Scientist: Which surface of the target, a PIN domain-containing protein from Bacteroidota, does this 68-residue minibinder cover?

The target is MIYLLDTHILIWSLMYSSKLSDNCLEILKNKKNTIFVSAISFWEISLKHSLNKLEILGLMPDVFPELAIKAGYELLPLLPNEVANYHHLKATWHKDPFDRMLIWQAIQKNITLITKDENINKYQSAGLKVVW

The starting binder is QALSSDFYIIQDLEELRSFAEESKRDMEREMKKAAKANGGTLTEDDRAWFAIKFEVYLLLQERIRAMQ

A model of the two together, with the target as the first chain:
């Protein structure tokens, strides 16, 4: 099965996995699954770090792509056509641009997003597949 | 933002020490549960999973030393 992590799930999986559901842990630990992390998540981490002028969680943003690879996750690039086509995502329940772009990428690639966020769950009406 | 509310800016050494210890304890609790579920030992997949979390702990300790 193929999954995409939201940024929250990525960070919890590395640093505080008791916050993950039993189902999420099972998905992430199963080597038969392909687990993607989007370039959008690394950008979100880096931007929020620079806005606060200190390390998020005490780690530099630079370490997260390598940690994700070591955890067995695949890195998912953000393609220009995906970004340009974003305006077709008409649902506006959620205003966070990182989440909306991640949702759009998941819809376009038909990948199931792992998320706990109730506002993201509302995008199932736009074709998003979610699991928690 | 739900992500920003769950992830705090760590501005001092004591906060970083406290977080590093909580992250390590969380890992230790999870390891104990995983071992119990597998007859007292970790599976190879569990060992790989926890090796990454231990590397994160070492990175946190490296940052703690850098801030002293």
């Amino acid at each position: 099965m193929i999954y995409l992590l939201d940024t929250h799930i990525l960070i919890w999986s590395l640093m505080y996995s008791s916050k993950l559901s039993d189902n999420c842990l099972e998905i992430l630990k199963n080597k038969k699954n392909t687990i993607f992390v989007s370039a959008i998540s690394f950008w979100e981490i880096s931007l929020k770090h620079s806005l606060n002028k200190l390390e998020i969680l005490g780690l530099m943003p630079d370490v997260f792509p390598e940690l994700a690879i070591k955890a067995g996750y695949e890195l998912l690039p953000l393609l220009p056509n995906e970004v340009a086509n974003y305006h077709h995502l008409k649902a506006t329940w959620h205003k966070d641009p990182f989440d909306r772009m991640l949702i759009w990428q998941a819809i376009q690639k038909n990948i199931t997003l792992i998320t706990k966020d109730e506002n993201i769950n509302k995008y199932q009406s736009a074709g998003l597949k979610v699991v928690w | 933002q739900a992500l920003s509310s769950d992830f705090y800016i760590i501005q001092d050494l004591e906060e970083l020490r406290s977080f590093a210890e909580e992250s390590k304890r969380d890992m230790e609790r999870e390891m104990k549960k995983a071992a119990k579920a597998n007859g007292g030992t970790l599976t190879e997949d569990d060992r790989a999973w926890f090796a990454i979390k231990f590397e994160v702990y070492l990175l946190l300790q490296e940052r703690i030393r850098a801030m002293q």

Colleague: It covers hydrophobic patches on helices and loops, bordered by serines and lysines. The binder's opening loop lies against target H8 and W12, its first helix follows target M15 to S18, and its second reaches target K29, L67 and K70. These structures and binding effects are model predictions, so experiments might show something different.

Scientist: Call the best design so far the parent. What do Y8F and E30D do to it in the first round?

Colleague: They are expected to reduce affinity. Binder Y8 only grazes the target, whereas E30 hydrogen-bonds to target S17 and forms a salt bridge with target K29. Aspartate may be too short, but the variant has no reliable pose to check.

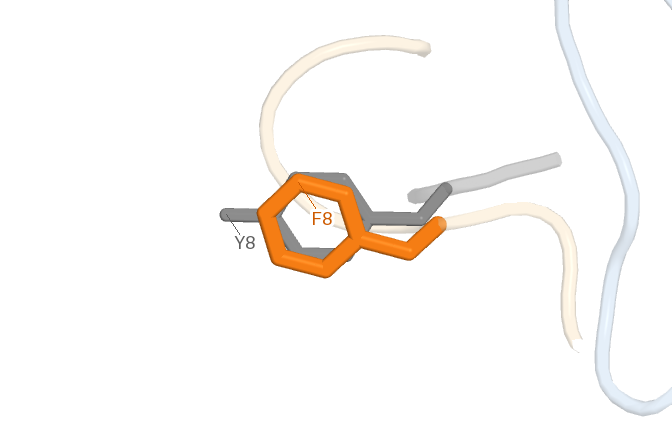
Y8F, with no target residue near enough to draw; close-ups show old side chains gray, new ones orange and target residues blue. The close-ups each come from a single predicted structure, whose polar contacts are dashed; the text goes by what most predictions agree on, which may be fewer bonds.

Scientist: What about W49F, in the second helix?

Colleague: Predicted affinity is higher, and this becomes the parent. Phenylalanine keeps tryptophan's contacts with target L25 and K29, trading target S13 and L28 for S17. The smaller ring may fit this patch more easily, although binder E30 loses its hydrogen bond.

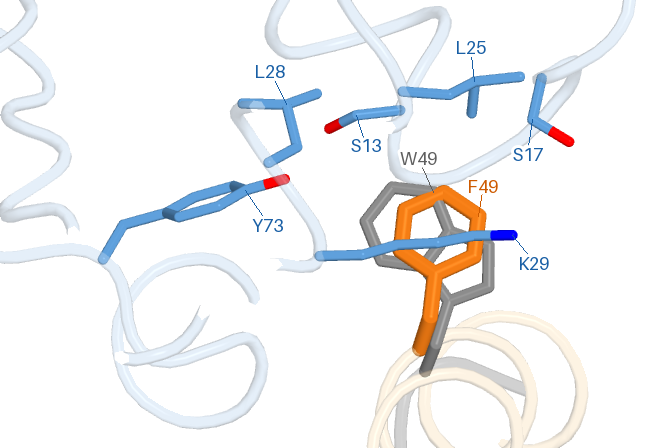
W49F beside target S13, S17, L25, L28 and K29.

Scientist: And E22H with A48F?

Colleague: The pair is predicted to be very damaging. In the parent's first helix, E22 hydrogen-bonds to target Y16; in its second, A48 just brushes target K31. Losing that bond or crowding that edge could explain why no dependable pose emerges.

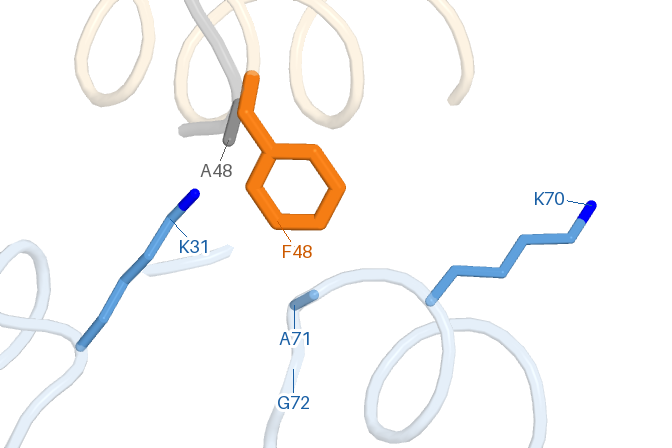
A48F near target K31, K70 and A71.

Scientist: How do E21K, D26E and F49Y fare?

Colleague: Predicted affinity is far lower, and the pose is uncertain. Binder E21 has no steady contact, but D26, in the first helix, hydrogen-bonds to the backbone of target S17 and S18 and to the latter's hydroxyl. A longer acid might misalign these bonds, or tyrosine's hydroxyl might disturb the ring's packing.

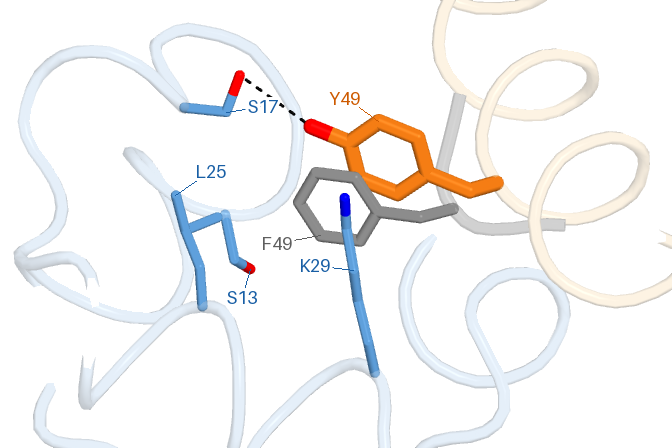
F49Y among target S13, S17, L25 and K29.

Scientist: What happens with K53E and R63L?

Colleague: They are expected to hurt badly. On the parent's second helix, K53 rests against target S17, while R63 skims target E55 and G58. Both positive charges go, but these modest contacts don't explain so large a loss, and the variant cannot be placed reliably.

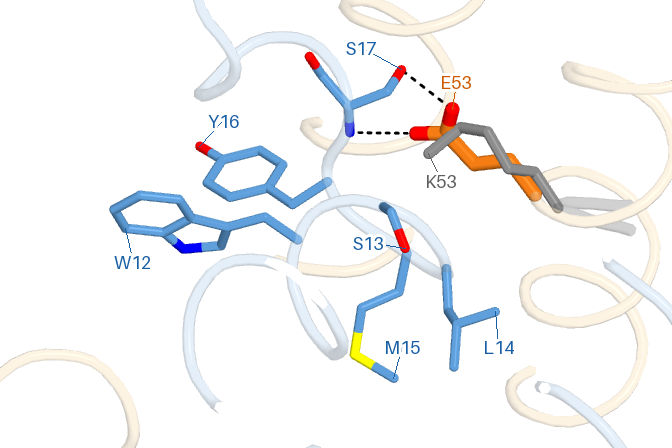
K53E alongside target W12 through S17.

Scientist: Q11M together with I52S?

Colleague: That pair is far inferior by the score, with no trustworthy pose. Binder Q11 has no steady partner, while I52 lies against target K70 and A71. Small, polar serine plausibly gives up that packing, though neither change appears alone.

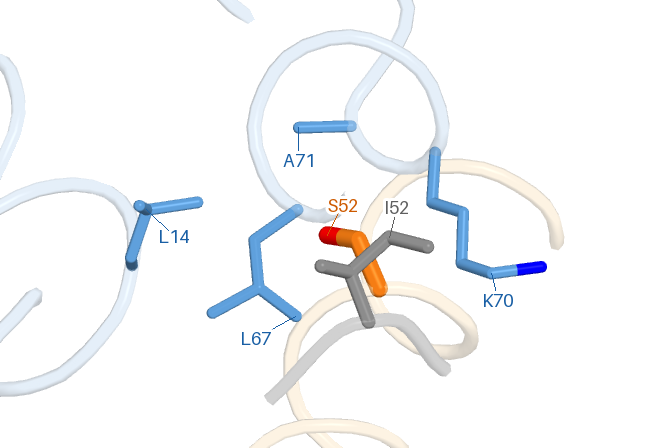
I52S facing target L14, L67, K70 and A71.

Scientist: What does E44D do in the binder's second helix?

Colleague: It is predicted to be tolerated, with little difference, so the parent stays. Neither acid touches the target consistently. Elsewhere, binder F7 gains contact with target K48 without evident benefit.

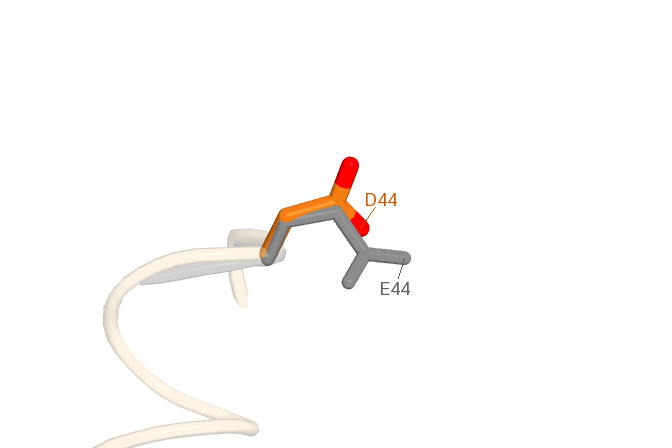
Binder change E44D, with no target residue close enough to show.

Scientist: And the round with Y8Q, I9R and F19Y?

Colleague: It is expected to reduce affinity sharply. In the parent's loop, Y8 touches target L57 and I9 grazes target E55; its helical F19 covers target M15 and L57. All three become more polar, which may suit this greasy patch poorly, but their new contacts are uncertain.

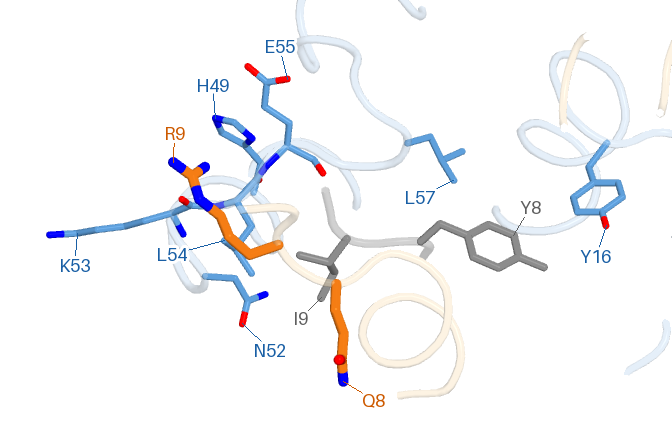
Y8Q and I9R laid onto the parent's pose, near target L54, E55 and L57.

Scientist: What of I10L, D26N and E30W?

Colleague: Predicted affinity is much lower, with no clear placement. Binder I10 normally meets target L57 and G58, and binder E30 meets target S18. Asparagine removes the charge facing the target's serines and tryptophan adds bulk nearby, so several causes are possible.

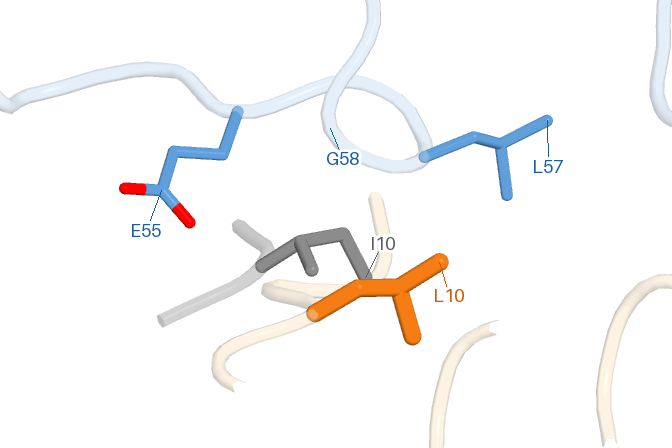
I10L next to target E55, L57 and G58.

Scientist: How does S23Y do alone?

Colleague: It is predicted to be severely damaging. This first-helix serine hydrogen-bonds to the backbone of target M15. So close an approach probably leaves no room for a ring, and no convincing pose remains.

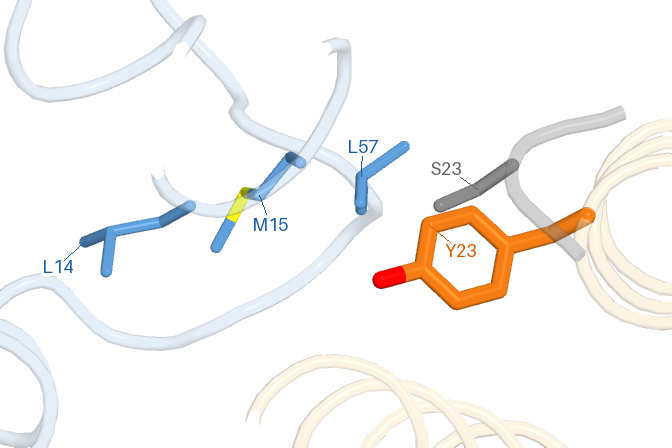
S23Y by target L14, M15 and L57.

Scientist: F19H and V56K?

Colleague: They are expected to hurt greatly. From separate helices, binder F19 and V56 converge on target M15, also touching target L57 and L67 respectively. The new arrangement is unresolved, but burying polar or charged groups there is likely costly.

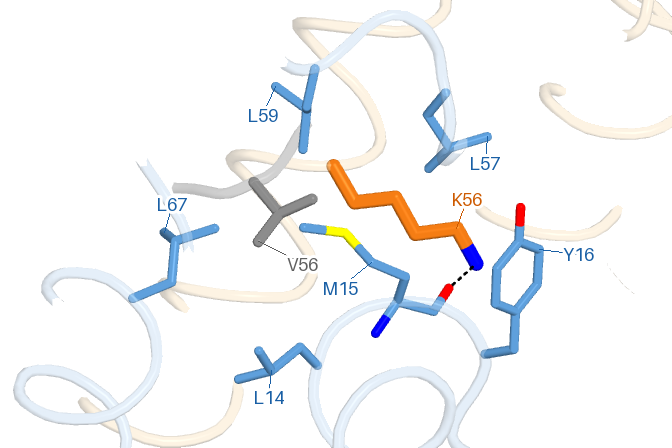
V56K among target L14, M15, L57 and L67.

Scientist: What about I10V, in the loop?

Colleague: Predicted affinity is about the same, and the parent is retained. Valine preserves the contacts with target L57 and G58, suggesting isoleucine's extra carbon is dispensable, though binder L16 loses touch with target G58.

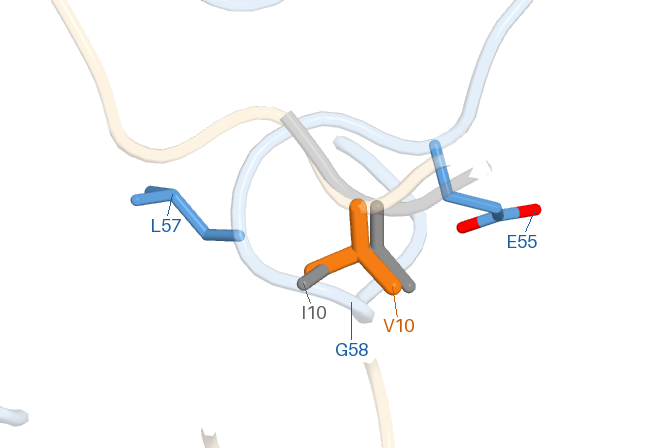
I10V beside target E55, L57 and G58.

Scientist: And I10V combined with Q11R and S23V?

Colleague: The combination is predicted to be advantageous, and all three carry forward. Binder V10 makes a backbone-to-backbone hydrogen bond with target E55, and arginine reaches target L54 where glutamine had no steady partner. Binder V23 gives up serine's hydrogen bond and only brushes target M15. A better seated loop may compensate, but no single change can take the credit.

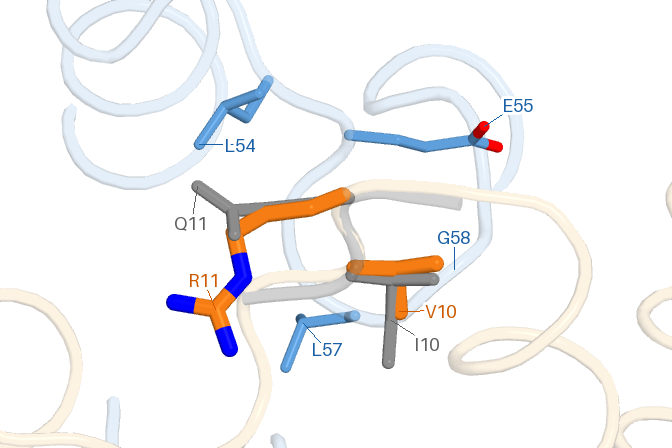
I10V and Q11R along target L54, E55, L57 and G58.

Scientist: What does D26Q do?

Colleague: It is far inferior by the score. Aspartate leans on target Y16 and bonds to target S17 and S18, whereas glutamine yields no reliable pose. Since glutamate and asparagine also appear in losing rounds, this site probably needs both short reach and negative charge.

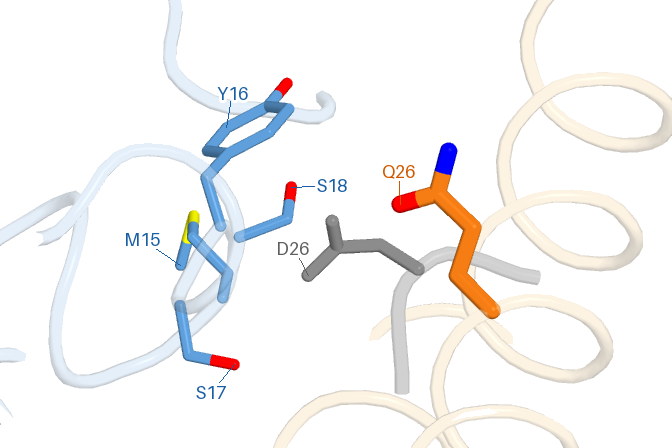
D26Q opposite target M15, Y16, S17 and S18.

Scientist: And E22K?

Colleague: Predicted affinity is lower. Glutamate lies against target Y16 and hydrogen-bonds to it, while lysine hardly meets it. That tyrosine seems to prefer a hydrogen-bond acceptor.

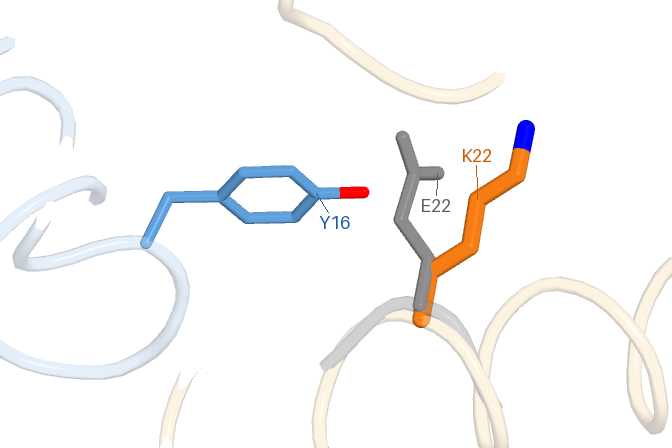
E22K with target Y16.

Scientist: How do F50Y and K53P fare in the second helix?

Colleague: They are expected to enhance affinity, and both join the parent. Where phenylalanine only grazed, binder Y50 rests on target K29 and hydrogen-bonds to it. Proline trades lysine's contact with target S17 for hydrophobic target L14, which binder I52 now also reaches and binder V56 leaves. Proline usually strains helices, so the new contacts may outweigh that cost; the two contributions aren't separated.

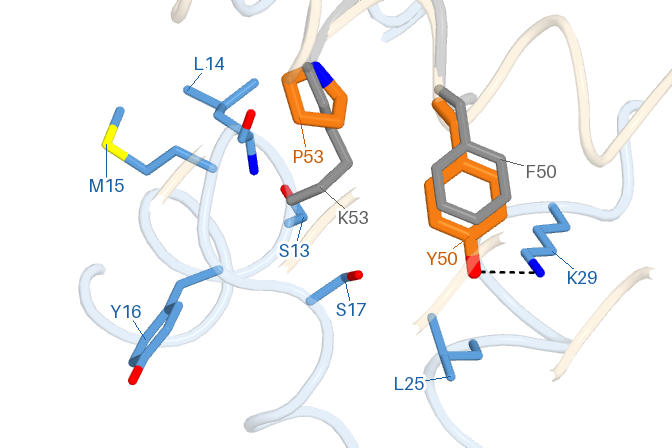
K53P and F50Y near target L14, S17 and K29.

Scientist: What about E55N in the binder?

Colleague: It is expected to hurt. Neutral, shorter asparagine loses the second helix's salt bridge to target K70 and finds no steady replacement, the likeliest cause. Binder L3 also loses some packing.

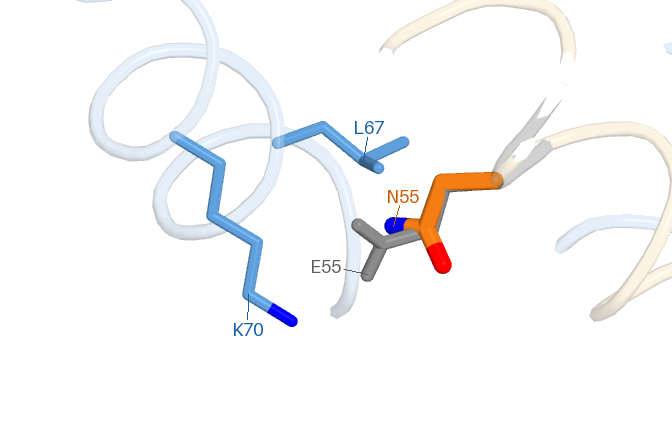
Binder change E55N near target L67 and K70.

Scientist: L3Y with F49R?

Colleague: This pair is predicted to be damaging. In the loop, binder L3 nestles among target T7, H8, I11, E44, K48 and L54; tyrosine keeps only target H8, adding a backbone hydrogen bond. Arginine retains only target K29, which binder Y50 no longer contacts. Lost packing at either site could be responsible.

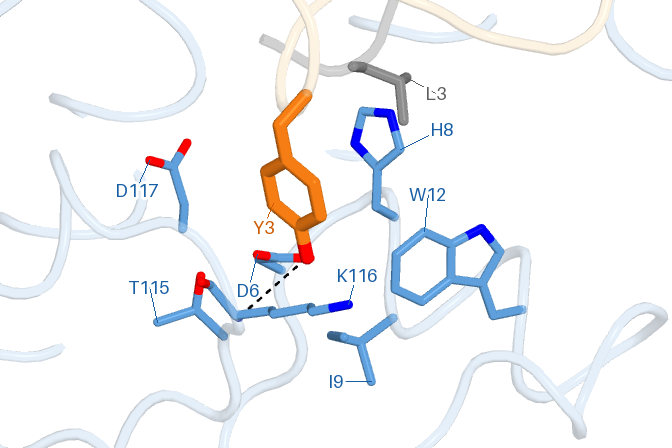
L3Y, with the old binder laid onto the new pose, near target H8, W12 and D117.

Scientist: And D46I, F49T and I52F?

Colleague: Predicted affinity is far lower, with no credible pose. Isoleucine cannot keep binder D46's salt bridge to target K29, threonine removes the ring against target L25 and L28, and phenylalanine may crowd target L14, K70 and A71. Any of these could contribute.

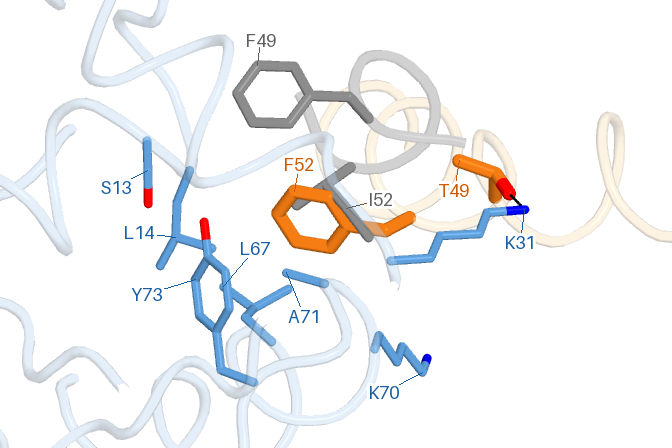
I52F and F49T near target S13, L14, K70 and A71.

Scientist: Which design comes out best?

Colleague: The one carrying I10V, Q11R, S23V, W49F, F50Y and K53P. Its predicted affinity is far higher than the starting binder's, and its interface is modelled with confidence.

Its sequence is QALSSDFYIVRDLEELRSFAEEVKRDMEREMKKAAKANGGTLTEDDRAFYAIPFEVYLLLQERIRAMQ

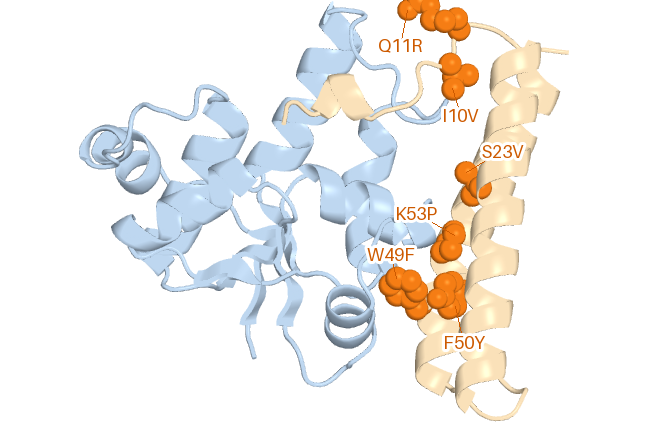
The final complex, with target pale blue, binder pale orange and side chains that differ from the start as orange spheres.

Scientist: So what does this target want from a binder?

Colleague: The predictions favor three binder acids, each supported by a single change: D26 at target S17 and S18, E22 at target Y16, and E55 at target K70. They also favor a small residue at binder position 23, and accept isoleucine or valine at 10.

Combined changes suggest, less certainly, keeping hydrophobic binder residues: L3 by target I11, F19 and V56 around target M15, F49 by target L25, and I52 and P53 at target L14. Binder D46 and Y50 supply polar partners for target K29. The predictions argue against neutralizing or reversing the three acids, putting a large ring at binder position 23, or making those hydrophobic contacts polar.